Designing a minibinder for a HEAT repeat protein

The target is a HEAT repeat domain-containing protein from Nesterenkonia natronophila.

Target sequence: MGDTSGASALEQLVSDKVCSVRTAAAEALGKMGSSGENALLKLVCSAETDIRDRAVAALESSGATAGFARQLAAEDKRGRRAQEAIASIVCAGSRRHLTDVLPDLGETERQILGTLLTVTAAQEKVESEPRARGRA

Starting binder sequence: SLSEELLKELTKAMKKAKKQMKKVPKKKRKAFKRAAKTGAFAVLKRYRKKSKSGETSKYFKKGAKAIDELFA

Backbone model:
């Protein structure tokens, strides 16, 4: 009931000035199935760290992140979506939860997850290097 | 520049991914290659949000082409 418009309203509330409202909105999105997942995946790409962290946490708590990981080797659009979702989540900074599910994944899914972690780690090297000697 | 440093690091990471692909069954290498590219594009898209210039679009296309060439 109101799945699409409900997700849009909740997506806006993840930016609310009140911390408990932000948390509740992200959790509610996690419980809404695909429309909530879509909203959370958009929020994972936010420039705001607090919004990214909450979206990642909600995706983890709902089991969506683990579900995407299990689909990484699928050859159809679900595999493409799963790879895009996991790449966005990893870029937002949540790497340790994903390594916790590795023993449960098939070998190809583990290999794909490993390469996503390898490639996205490039951003961390750039971000941490400028602080040390990062005038270049 | 930051864009040049990022592309350099992505290129290094993609070369590692290419080595990892050798351990992937041939029938699954297409999905593996797509994942490596998807990861690189996710990084590029995140950095594109920091700049709204036309150079950002050109940098993105240049990075995408370089990534494709590594897996040719």
């Amino acid at each position: 009931m109101g799945d699409t418009s409900g997700a849009s309203a909740l997506e806006q509330l993840v930016s609310d000035k009140v911390c408990s409202v932000r948390t509740a909105a992200a959790e509610a999105l996690g419980k809404m199935g695909s429309s909530g997942e879509n909203a959370l995946l958009k929020l994972v790409c936010s420039a705001e760290t607090d919004i990214r962290d909450r979206a990642v946490a909600a995706l983890e708590s709902s089991g969506a992140t683990a579900g995407f990981a299990r689909q990484l080797a699928a050859e159809d659009k679900r595999g493409r979506r799963a790879q895009e979702a996991i790449a966005s989540i990893v870029c937002a900074g949540s790497r340790r939860h994903l390594t916790d599910v590795l023993p449960d994944l098939g070998e190809t899914e583990r290999q794909i997850l490993g390469t996503l972690l390898t490639v996205t780690a490039a951003q961390e090297k750039v971000e941490s290097e400028p602080r040390a000697r990062g005038r270049a | 520049s930051l864009s040049e440093e990022l592309l350099k690091e992505l290129t290094k990471a993609m070369k590692k991914a290419k080595k990892q692909m050798k351990k992937v069954p041939k029938k699954k290498r297409k999905a593996f290659k797509r994942a490596a590219k998807t990861g690189a594009f996710a990084v590029l898209k995140r950095y594109r949000k920091k700049s709204k210039s036309g150079e950002t679009s050109k940098y993105f296309k240049k990075g995408a082409k370089a990534i494709d060439e590594l897996f040719a």

All structures and binding effects here are computed predictions, not laboratory measurements.

Does changing the binder's Ala42 to Arg and Lys52 to Pro undermine the starting design? No, predicted binding improves, and this becomes the current lead. On the second helix, Ala42 touches only target Ala87, while the longer arginine also reaches Ser88 and Cys91. Binder position 52, in a loop, makes no lasting contact either way. Arginine's reach may explain the gain, but this round cannot separate the replacements.

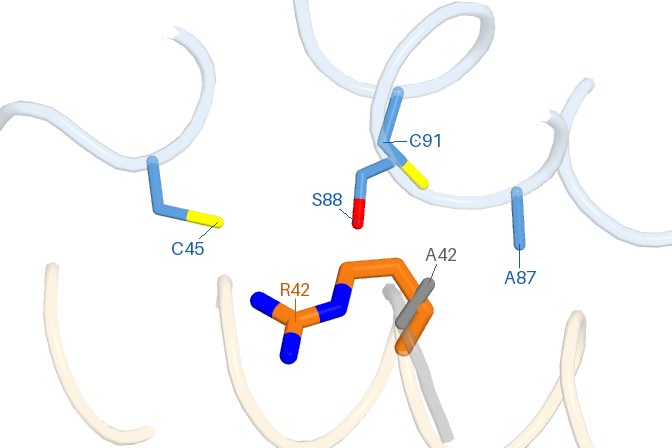
Ala42 to Arg near target Ala87, Ser88 and Cys91, with the old side chain gray, the new one orange and target residues blue. Dashes in these pictures mark polar contacts in a single prediction; the text goes by what most predictions agree on, which may be fewer bonds.

Would Ala13 to Asn hurt how the binder sticks? No, it is predicted to help, and it joins the current lead. On the first helix, alanine rests against target Thr118 and Val119. Asparagine keeps the Thr118 contact and hydrogen bonds to its backbone, which plausibly outweighs some lost packing. Elsewhere, binder Lys28 gains a hydrogen bond to target Thr108.

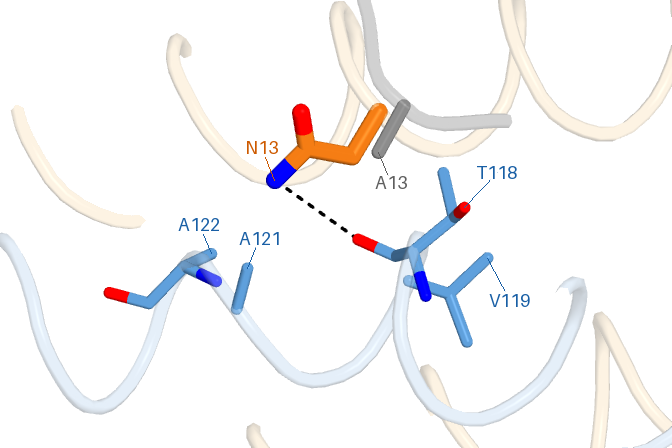
Ala13 to Asn near target Thr118 and Val119.

What's the likely effect of Glu5 to Arg with Lys50 to Met? A large predicted loss in binding. Unlike glutamate, Arg5 hydrogen bonds to the backbone of target Val126, but it sits near the target's likewise positive Arg131. Neutral Met50 gives up lysine's salt bridge to target Glu127. Either change could be costly.

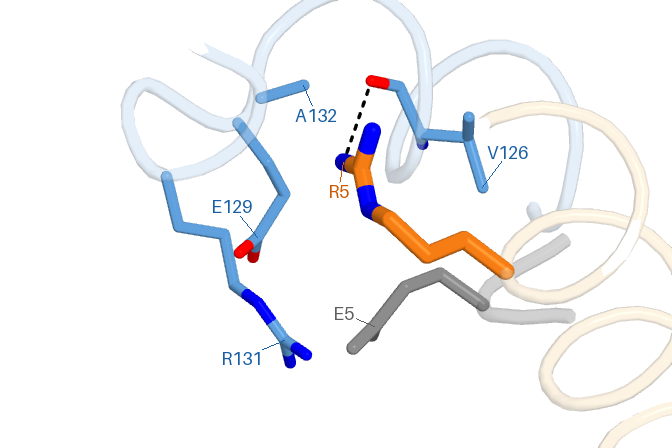
Glu5 to Arg near target Val126 and Arg131.

Up, down, or flat: predicted binding after Lys27 to Arg? Flat, so the current lead stays. Lysine has no lasting contact, and arginine only grazes target Glu75. Keeping the same charge at the interface's edge seems to matter little.

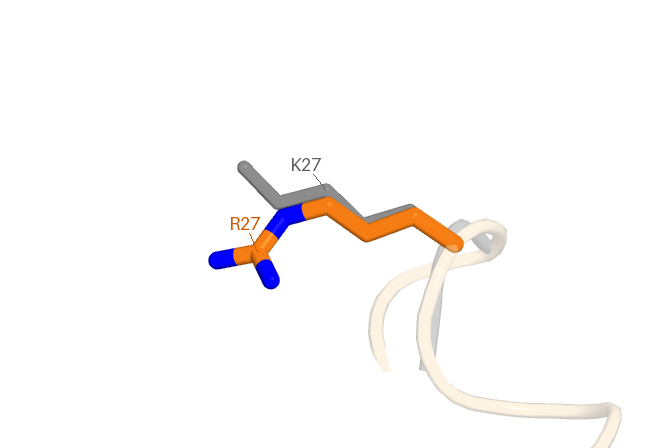
Lys27 to Arg, with no target residue close enough to draw.

Would one anticipate weaker binding from Glu5 to Tyr? Yes, weaker binding is predicted. The ring lies against target Val126 and Ala132, where glutamate had no steady partner, while binder Arg46 loses its packing with target Arg52. These contacts do not clearly explain the decline.

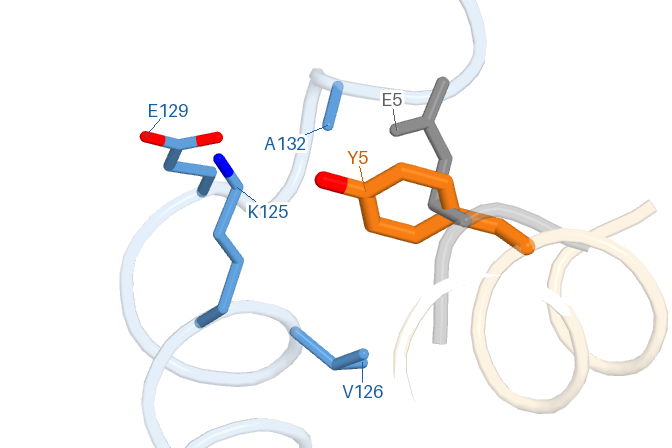
Glu5 to Tyr near target Val126 and Ala132.

How would one sum up Glu5 to Lys with Lys28 to Phe? Greatly reduced predicted binding. Position 5 still holds nothing. Phe28 meets target Ala73, Thr108 and Ile112, but its ring cannot supply lysine's hydrogen bond to Thr108. That loss may matter, as may the charge reversal at binder position 5.

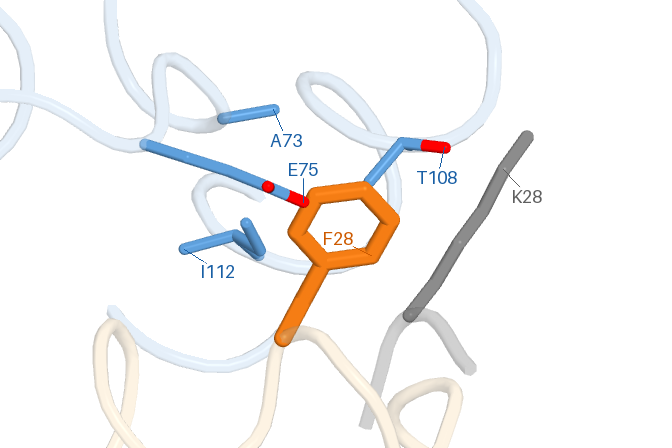
Lys28 to Phe near target Ala73, Thr108 and Ile112.

Does Leu2 to Trp with Met14 to Val undermine the current lead? Yes, predicted binding weakens. Tryptophan, despite its size, only brushes target Val126, as leucine did. Val14 sits more firmly on target Val119 than methionine did, so the contacts offer little explanation. Valine's poor fit to helices is one possibility.

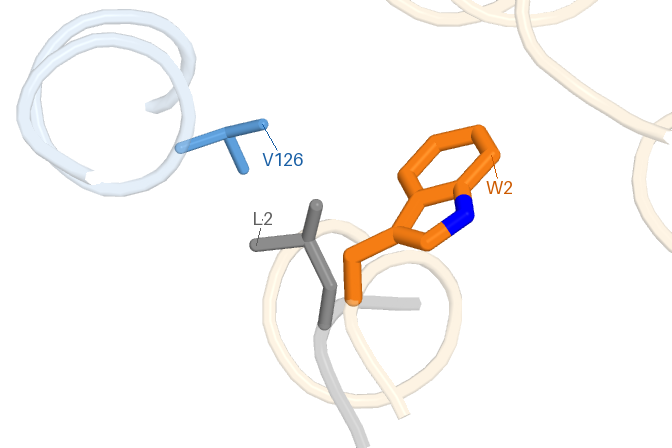
Leu2 to Trp near target Val126.

Would Phe32 to His hurt the binder's hold? Yes, it's predicted to hurt. From the second helix, phenylalanine covers target Thr108, Gln111 and Ile112. Histidine keeps the latter two and hydrogen bonds to target Thr115. Apparently this patch is better served by a larger, nonpolar ring than by an extra polar bond.

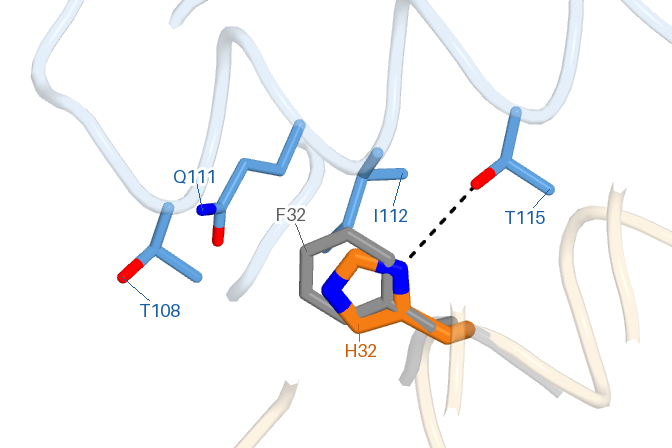
Phe32 to His near target Thr108, Gln111, Ile112 and Thr115.

What is likely to follow from Lys27 to Glu with Phe32 to Arg? A large predicted loss, with no reliable placement of the binder. New contacts therefore cannot be read. Putting a flexible, charged chain where a ring covered target Ile112 is a plausible cause, though the charge reversal at binder position 27 may contribute.

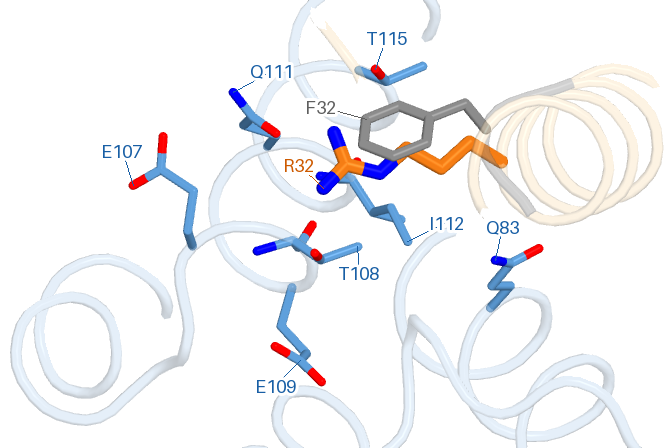
Phe32 to Arg, laid onto the earlier design's pose, near target Thr108, Gln111 and Ile112.

Does predicted binding go up, down, or stay flat after Arg46 to Trp with Lys50 to His? Down. Both original residues form salt bridges with target Glu127. Trp46 lies against target Gln123 and Glu127, and His50 skims target Ala47 and Arg52. Packing seems a poor substitute for the paired charges, even with less positive charge near Arg52.

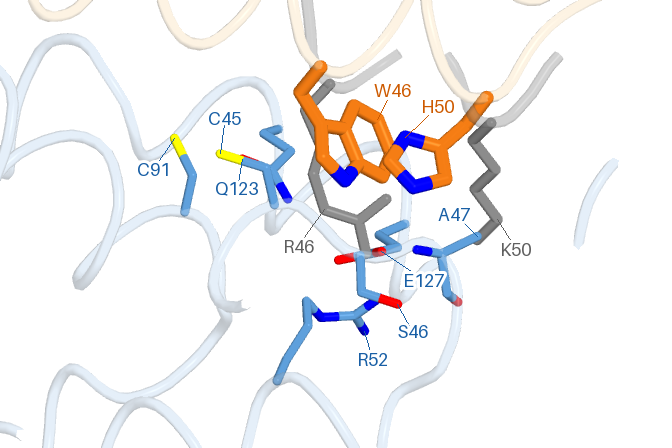
Arg46 to Trp and Lys50 to His near target Arg52, Gln123 and Glu127.

Should one expect Val24 to Asn with Lys27 to Asn to bind less well than the current lead? Yes, far weaker binding is expected, and the binder's position becomes uncertain. Neither original residue steadily touches the target, so contacts do not explain this. Perhaps the replacements disturb the loop holding Val24 or the helix that follows.

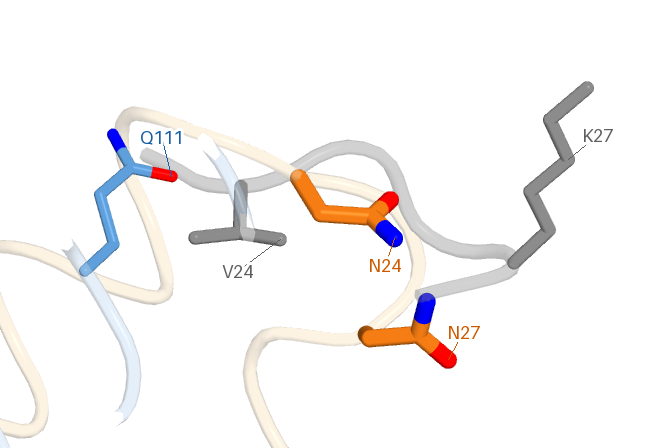
Val24 to Asn and Lys27 to Asn, laid onto the earlier design's pose, near target Gln111.

In short, what comes of Phe32 to Met with Lys50 to Tyr? Sharply reduced predicted binding, without a trustworthy bound arrangement. Methionine is nonpolar but lacks the flat ring that met target Ile112, and tyrosine lacks the charge that paired with target Glu127. Either loss, or both, could be responsible.

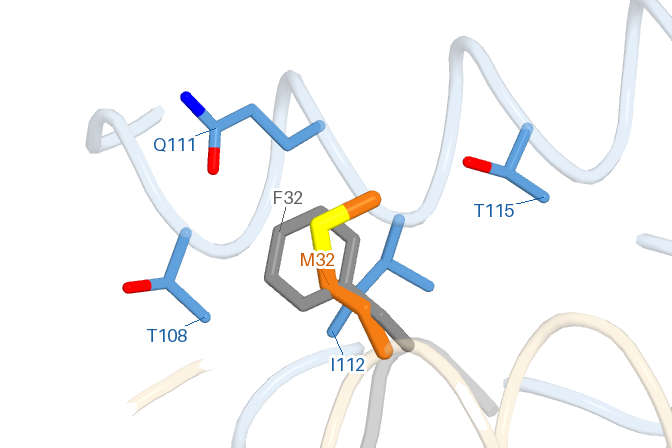
Phe32 to Met near target Thr108, Gln111 and Ile112.

Does Lys28 to Ser with Ala35 to Leu undermine what the current lead does well? Yes, predicted binding falls steeply. Ser28 touches target Ile112 but lacks the hydrogen bond to Thr108. Ala35 sits against target Leu116, its backbone hydrogen bonded to Gln83. Leucine touches more of the target but loses that bond, and the binder shifts, suggesting too much bulk for the space.

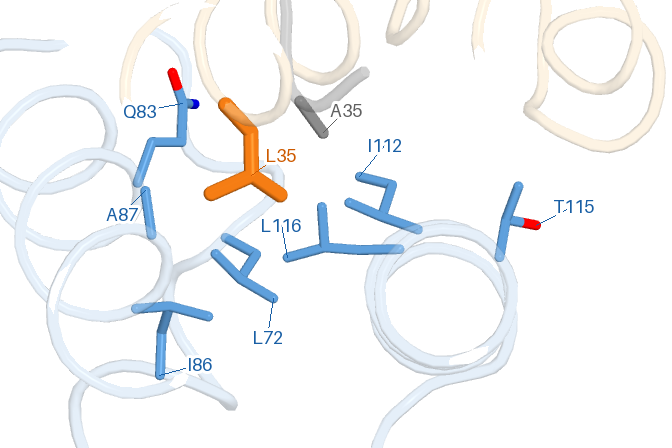
Ala35 to Leu near target Gln83, Ile86, Ala87 and Leu116.

Would Val24 to Asp with Arg46 to Gln hurt binding? Yes, it's predicted to hurt badly, and the binder cannot be placed with confidence. Neutral glutamine cannot reproduce arginine's salt bridge to target Glu127, while aspartate puts a charge at a nonpolar loop position. Their shares of the loss are unknown.

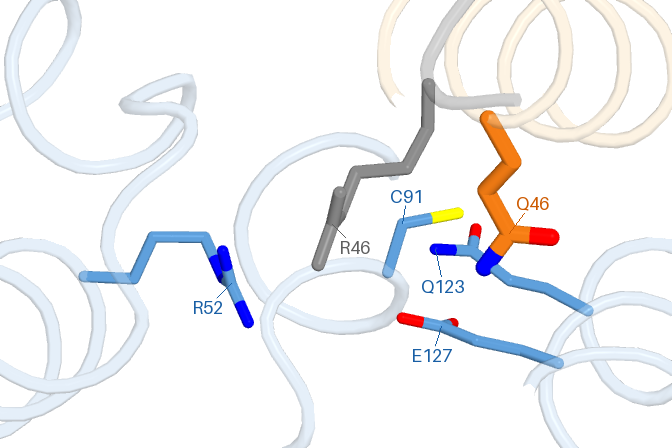
Arg46 to Gln, laid onto the earlier design's pose, near target Arg52, Gln123 and Glu127.

What's the likely effect of Arg42 to Ala? A predicted loss in binding. Alanine retains target Ala87 but falls short of Ser88 and Cys91. Because binder Pro52 stays in place, this round isolates the arginine and supports the idea that its reach helps.

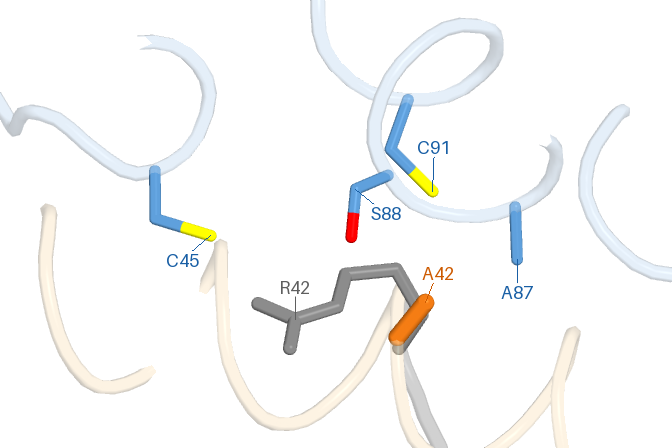
Arg42 to Ala near target Ala87, Ser88 and Cys91.

Up, down, or flat: predicted binding after Ala17 to Gly with Phe32 to Leu? Far down, with no dependable picture of the complex. Ala17 only lightly meets target Thr115, Thr118 and Val119, but flexible glycine may loosen the first helix. Leucine may also cover the patch around target Ile112 less well than the ring.

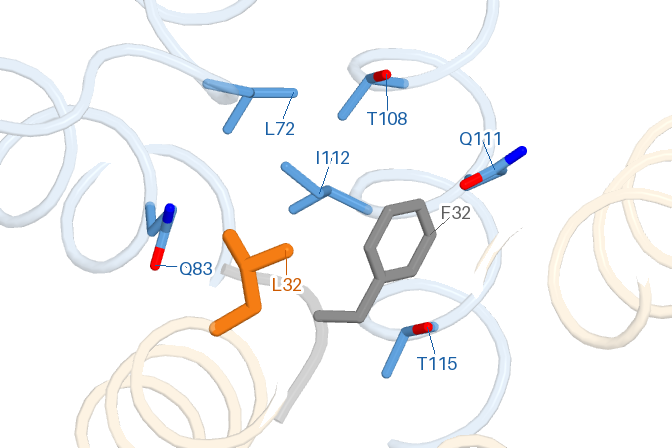
Phe32 to Leu near target Thr108, Gln111 and Ile112.

Would one anticipate poorer binding from Met14 to Phe? Yes, much poorer binding is predicted. The ring presses on target Val119, which methionine scarcely reached, while binder Phe32 loses touch with target Thr108. A rigid, bulky group here may alter how the helices sit together, although the contacts hardly account for so large a drop.

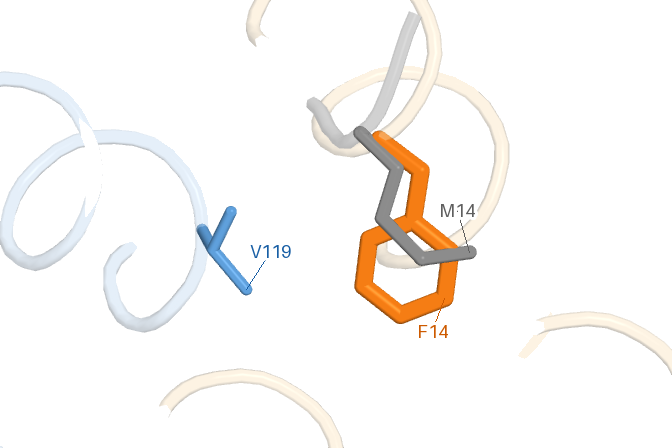
Met14 to Phe near target Val119.

The best design overall is the one from the second round, carrying Ala13 to Asn, Ala42 to Arg and Lys52 to Pro. It is predicted to bind better than the start, with a confidently modelled interface.

Final binder sequence: SLSEELLKELTKNMKKAKKQMKKVPKKKRKAFKRAAKTGAFRVLKRYRKKSPSGETSKYFKKGAKAIDELFA

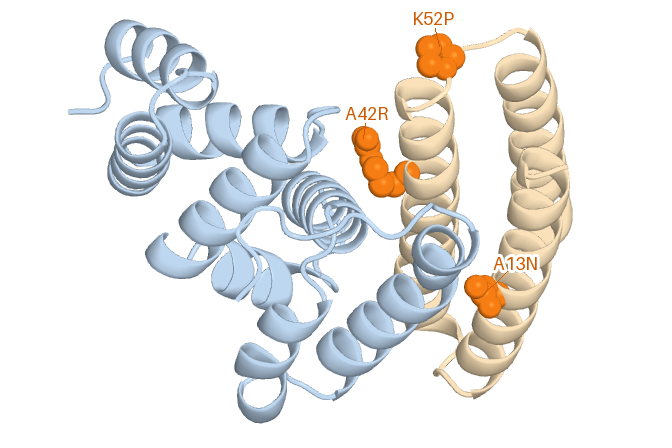
The final complex, with the target pale blue, the binder pale orange and side chains that differ from the start as orange spheres.

So what does this target want? On the binder's first helix, the predictions favor Asn13 for hydrogen bonding to the backbone of target Thr118, alongside nonpolar Leu6 and Leu10 against target Ala122. On the second, they favor a hydrogen bond donor at Lys28 for target Thr108, a nonpolar aromatic ring at Phe32 over target Ile112, and a long Arg42 reaching target Ser88 and Cys91. They also favor a small Ala35, and positive Arg46 and Lys50 beside target Glu127. The evidence for binder positions 28, 35, 46 and 50 comes only from paired replacements.

The predictions disfavor replacing the binder's Phe32, trading its salt bridges for packing and putting rings at positions 5 or 14. Less certainly, they also disfavor polar residues in place of its Val24.